# Side-chain requirements for a minibinder against an LprI-like domain

The target is a lysozyme inhibitor LprI-like N-terminal domain-containing protein from Acidobacteriota, possibly a single domain of it. Its site combines a largely hydrophobic helical surface with flanking loops and acidic residues. The 82-residue minibinder meets it mainly through helix 4 and the loop leading into helix 2.

Target sequence: MKLAALFLILFATAAGSSLRQDTQKPDPCAKALSQADMNDCWGREYKAADATLNQVYRQLVSKLDDQEKAQLKEAESAWLKYRDANCEFVADQYKGGTMRPMAHAICLTDMTKNRTAELRIQIEERDR

Starting binder: DPELEDLIRRLRRFDIDDMDEVAEIVQRLSPASRRRLRRALDEIEEAKSRMPRRRRNFDRKLISANIRMIKHQIDQKEAEEQ

All structures and outcomes are computed predictions, and no binding has been measured. Each mutant is built on, and compared with, the best design so far, called the reference.

## 1. Ala65Glu + Met69Leu

Once Ala65Glu + Met69Leu is made, the binder is predicted to grip far more loosely. Glu65 keeps alanine's contacts with target Met38 and Met102 and hydrogen-bonds to Trp42, but brings its negative charge close to target Asp27. Leu69 trades target Gln35 for Leu33. Repulsion is a plausible cause, although neither edit is isolated.

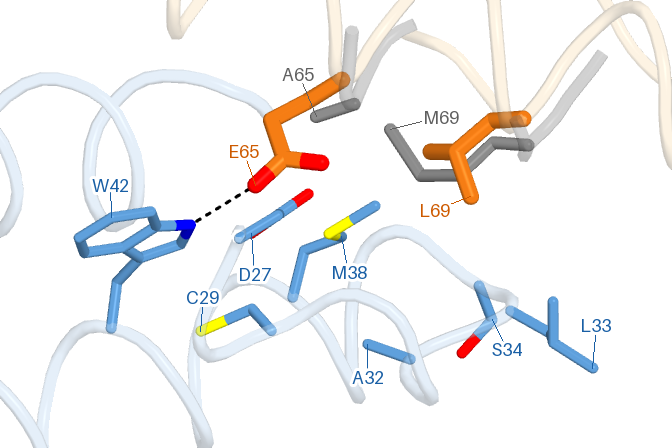
Ala65Glu + Met69Leu, with old side chains gray, new ones orange and target residues, including Asp27, Met38 and Trp42, blue. These views use one predicted model apiece and draw its polar contacts as dashes; some don't hold up in repeat predictions, and the text doesn't count them.

## 2. Arg68Lys

The predicted outcome of Arg68Lys is essentially unchanged engagement, so the reference stands. Lysine preserves the salt bridge to target Asp27 but loses the hydrogen bond to the Ala30 backbone, which therefore appears dispensable.

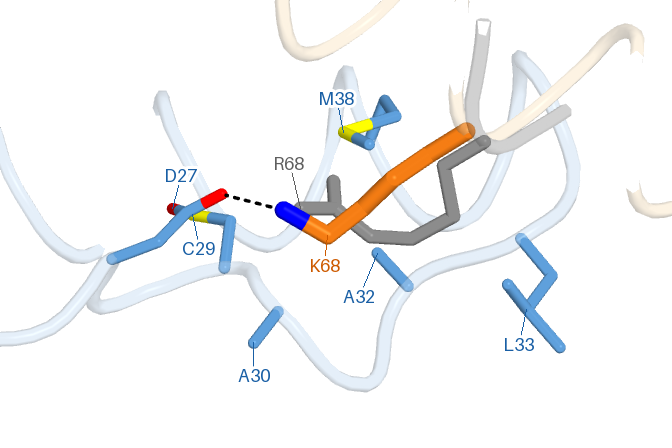
Arg68Lys beside target Asp27, Ala30, Leu33 and Met38.

## 3. Asp17Thr

Asp17Thr seems to help modelled binding and is carried forward. Both residues lie against target Tyr94 and form backbone hydrogen bonds with Thr98 and Met99. These unchanged contacts do not explain the gain, though a neutral, branched side chain may better suit this loop and the neighboring ring.

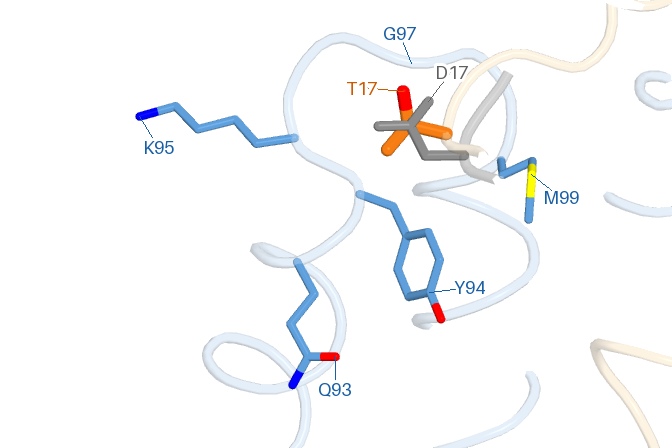
Asp17Thr with target Tyr94, Gly97 and Met99.

## 4. Ile44Leu

For this binder, Ile44Leu helps predicted binding and joins the reference. Neither residue, in helix 3, touches the target steadily, and binder Leu62 loses contact with target Ala103. The benefit is presumably indirect.

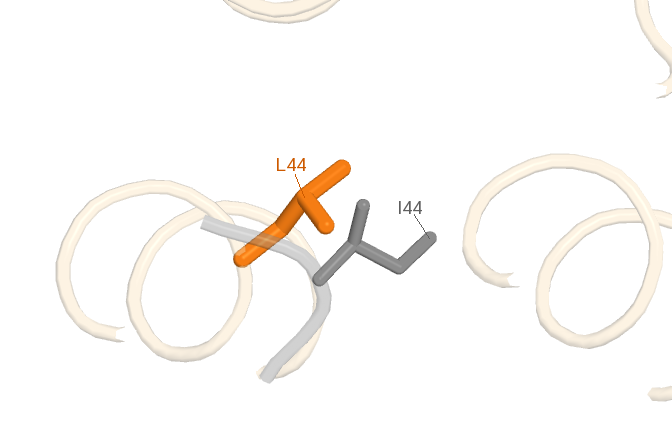
Ile44Leu, with no target residue close enough to draw.

## 5. Pro52Met

With Pro52Met, computed affinity falls sharply. This loop position has no lasting target contact before or after, and a new contact between binder Asp20 and target Thr98 hardly explains the loss. Proline's rigid ring may maintain the loop's shape ahead of helix 4.

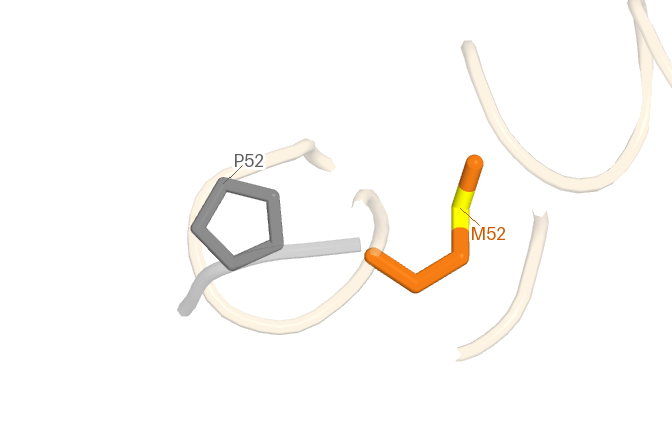
Pro52Met, with the old binder overlaid on the new pose and no target residue nearby.

## 6. Arg55Leu + Phe58Arg

Under Arg55Leu + Phe58Arg, predicted binding suffers. Phe58, in helix 4, rests against target Val90, Ala103, Ile106 and Cys107. Arginine retains only Val90 and Ile106 and loses a backbone hydrogen bond to target Asp110. Charge probably suits this nonpolar patch poorly, although the loop edit at 55, which makes no steady contact, may contribute.

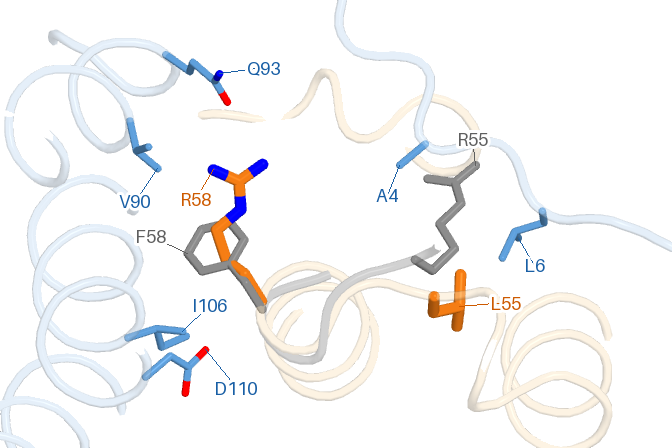
Arg55Leu + Phe58Arg near target Val90, Ile106 and Asp110, with the old binder overlaid on the new pose.

## 7. Arg55Met + Ala65Met

Once Arg55Met + Ala65Met is made, a looser grip is expected. Binder position 55 still has no steady partner. Met65 reaches beyond alanine's contacts to target Trp42 and Ile106, but the binder shifts, separating its Lys61 from target Ile106 and its Leu62 from target Met99. Extra bulk at 65 may displace the helix.

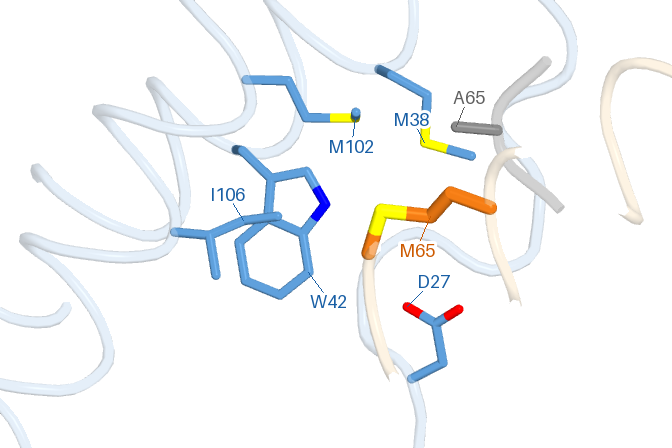
Ala65Met among target Met38, Trp42, Met102 and Ile106.

## 8. Met69Ser

The computed outcome of Met69Ser is weaker engagement. Methionine extends from helix 4 across target Ser34, Gln35, Met38 and Met102. Serine offers only a hydrogen bond to the target's Leu33 backbone, and the binder moves. That bond apparently cannot replace broad packing.

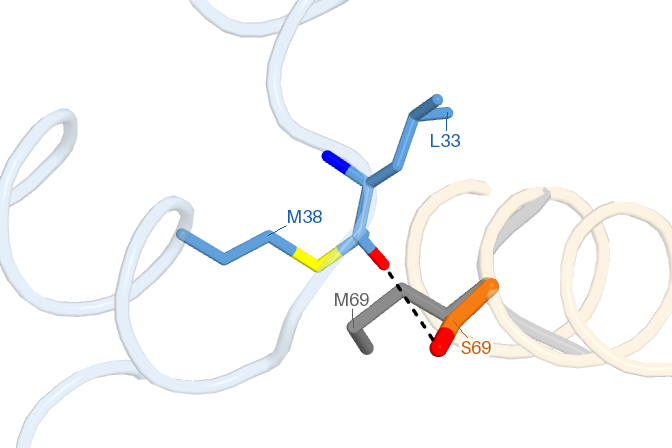
Met69Ser near target Leu33 and Met38, with the old binder overlaid on the new pose.

## 9. Arg56Tyr + Leu62Met

Arg56Tyr + Leu62Met appears to help predicted binding, and both edits are retained. In helix 4, Met62 keeps target Tyr94 and exchanges Met99 for Met102 and Ala103, suggesting that a flexible, unbranched chain fits this hydrophobic surface better. Neither residue at loop position 56 makes steady contact in this comparison, but the credit cannot be divided.

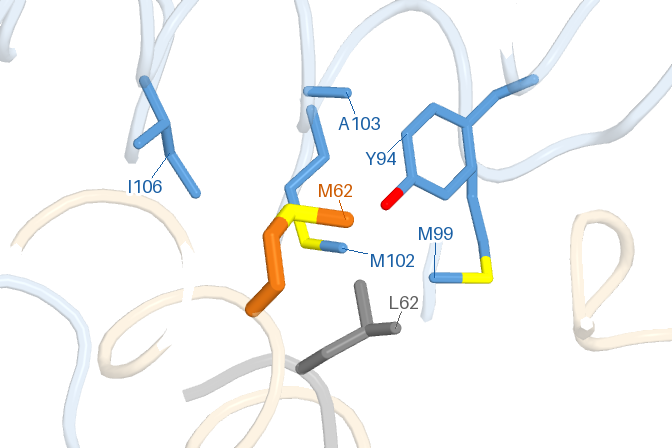
Leu62Met with target Tyr94, Met99, Met102 and Ala103.

## 10. Arg36Glu + Asn57Pro

For this binder, Arg36Glu + Asn57Pro greatly hinders predicted binding. Beforehand, Arg36 in helix 3 has no steady target partner, while loop residue Asn57 hydrogen-bonds to target Asp110. The mutant cannot be placed reliably, so its contacts are unknown. Proline could remove that bond or distort the entry to helix 4, and the charge reversal could disturb the fold.

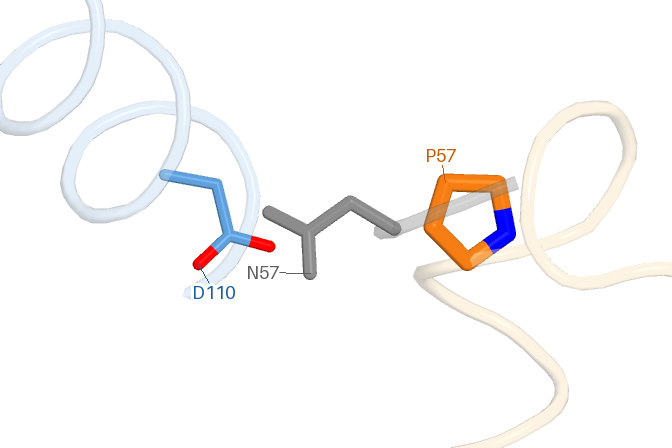
Asn57Pro with target Asp110.

## 11. Lys61Val

With Lys61Val, modelled affinity is lower than the reference's. Valine maintains this helix 4 position's packing against target Trp42 and Ile106 but forfeits the salt bridge to Asp110. The missing charge pair is the likeliest cause, perhaps compounded by valine's weaker preference for helices.

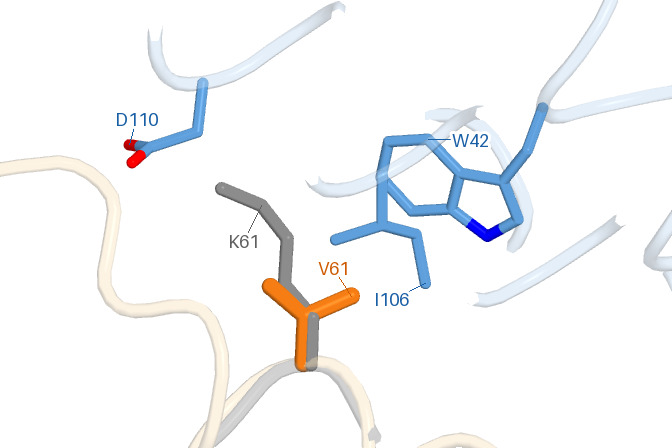
Lys61Val beside target Trp42, Ile106 and Asp110.

## 12. Asp18Asn + Asp20Tyr

In the case of Asp18Asn + Asp20Tyr, computed binding suffers. Loop residue Asp18 sits against target Gly97 and Thr98 and hydrogen-bonds to the latter, whereas asparagine only grazes Thr98 and Met99. Tyr20, in helix 2, makes firmer contact with target Thr98 than aspartate does. The loosened loop may outweigh that gain, though either edit could be responsible.

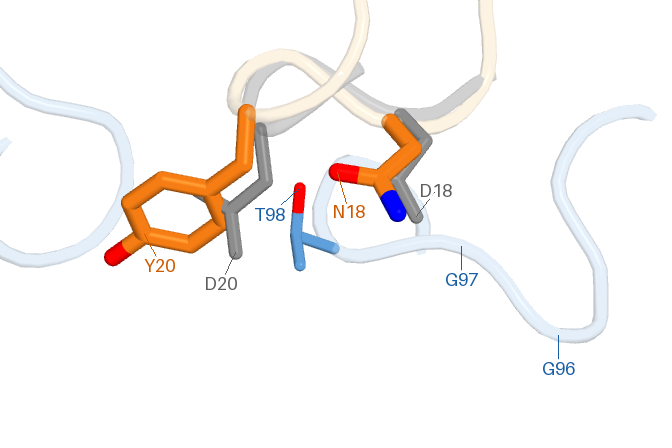
Asp18Asn + Asp20Tyr with target Gly96, Gly97 and Thr98.

## 13. Ile16Val + Arg68Gln

Once Ile16Val + Arg68Gln is made, the predicted grip roughly matches the reference's, and neither edit is kept. The shorter Val16 only brushes target Met99, where isoleucine packs. Gln68 loses the salt bridge to target Asp27 but hydrogen-bonds to the backbone of Cys29 and Ala32 as well as Ala30, which may compensate.

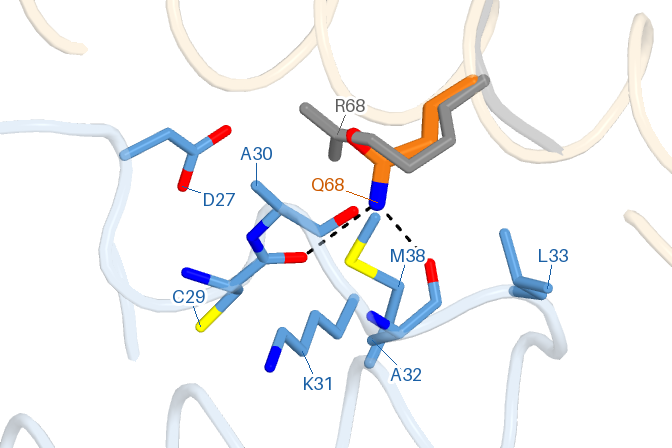
Arg68Gln with target Asp27, Cys29, Ala30 and Ala32.

## 14. Phe14Leu + Asn66Thr

The predicted outcome of Phe14Leu + Asn66Thr is improved engagement, making this mutant the reference. Loop position 14 lacks steady contact, and position 66 in helix 4 merely skims target Met99, both before and after. Binder Met19 gains packing against target Met99, while binder Asp18 loses its hydrogen bond to Thr98. These changes do not clearly explain the gain or single out either edit.

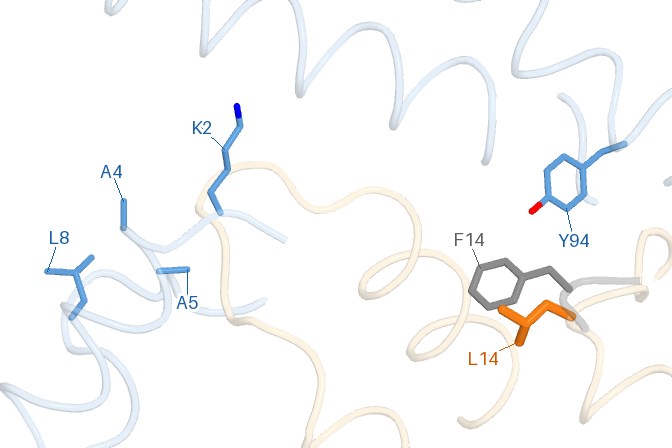
Phe14Leu with target Ala4, Ala5, Leu8 and Tyr94.

## 15. Asp18Phe

Asp18Phe seems to hurt modelled binding severely. Aspartate rests on target Gly97, whereas phenylalanine finds no stable partner. The binder repositions, and its Met19 loses a backbone hydrogen bond to target Thr98. A bulky ring probably disrupts the close pairing of the loops.

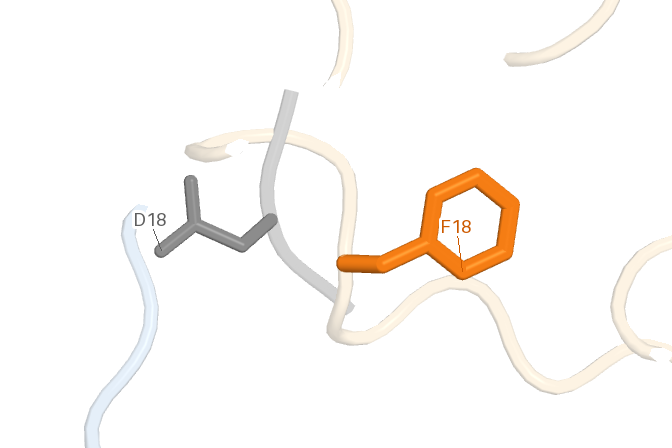
Asp18Phe, with the old binder overlaid on the new pose and no target residue within drawing range.

## 16. Arg53Ala + Arg68Gln

For this binder, Arg53Ala + Arg68Gln is predicted to be roughly neutral and is not retained. Loop position 53 loses contact with target Gln21, and the binder shifts. Gln68 again exchanges the salt bridge to target Asp27 for additional hydrogen bonds to the target backbone. Neither arginine appears essential.

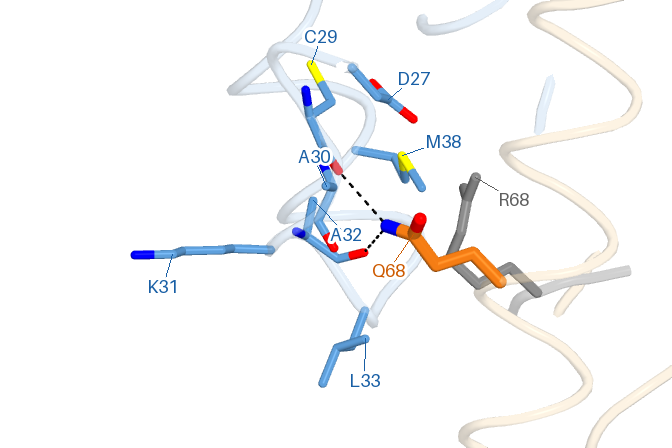
Arg68Gln beside target Asp27, Cys29, Ala30 and Ala32.

## 17. Ser33Asp

With Ser33Asp, expected affinity is neither appreciably raised nor lowered, and the reference stands. This fits a helix 3 position where neither side chain steadily engages the target.

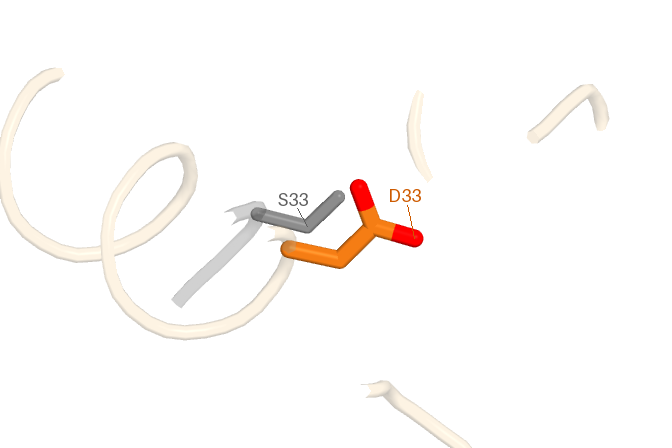
Ser33Asp, with no target residue near enough to show.

## What the target wants from a binder

The best design is mutant 14, which carries Phe14Leu + Asp17Thr + Ile44Leu + Arg56Tyr + Leu62Met + Asn66Thr. It is predicted to bind far better than the starting binder, with a confidently modelled interface.

Final binder: DPELEDLIRRLRRLDITDMDEVAEIVQRLSPASRRRLRRALDELEEAKSRMPRRRYNFDRKMISATIRMIKHQIDQKEAEEQ

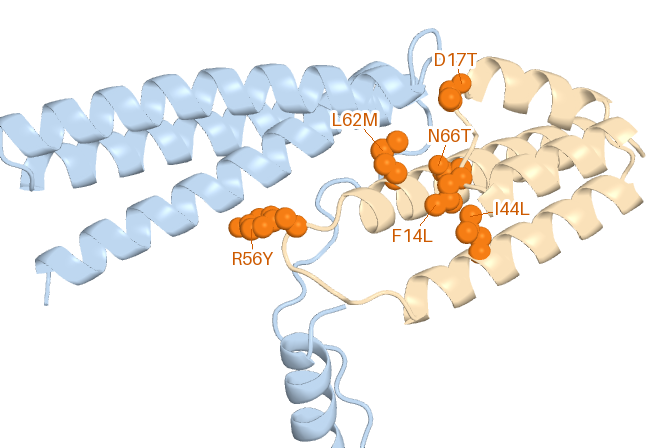
The final complex, with the target pale blue, the binder pale orange and side chains that differ from the start as orange spheres.

The predictions favor a hydrophobic face on binder helix 4: phenylalanine at 58 against target Val90 and Ile106, methionine at 62 against Tyr94 and Met102, small alanine at 65, and methionine at 69 over Gln35 and Met38. At its edges, they favor lysine at 61, paired with target Asp110, and a long polar residue at 68, where arginine, lysine and glutamine all appear acceptable. Binder Tyr56 also lies against target Asp110 and Lys113 in the final model.

Binder positions 17 to 19 supply the other anchor, using their backbone to hydrogen-bond with target Thr98 and Met99, with threonine preferred at 17 and aspartate at 18. Away from the interface, leucine at 44 and proline at 52 are favored. The predictions argue against an aromatic ring at 18, losing the positive charge at 61 and a short polar residue at 69. Less certainly, because these edits come in pairs, they also disfavor proline at 57, charge at 58, and bulk or negative charge at 65.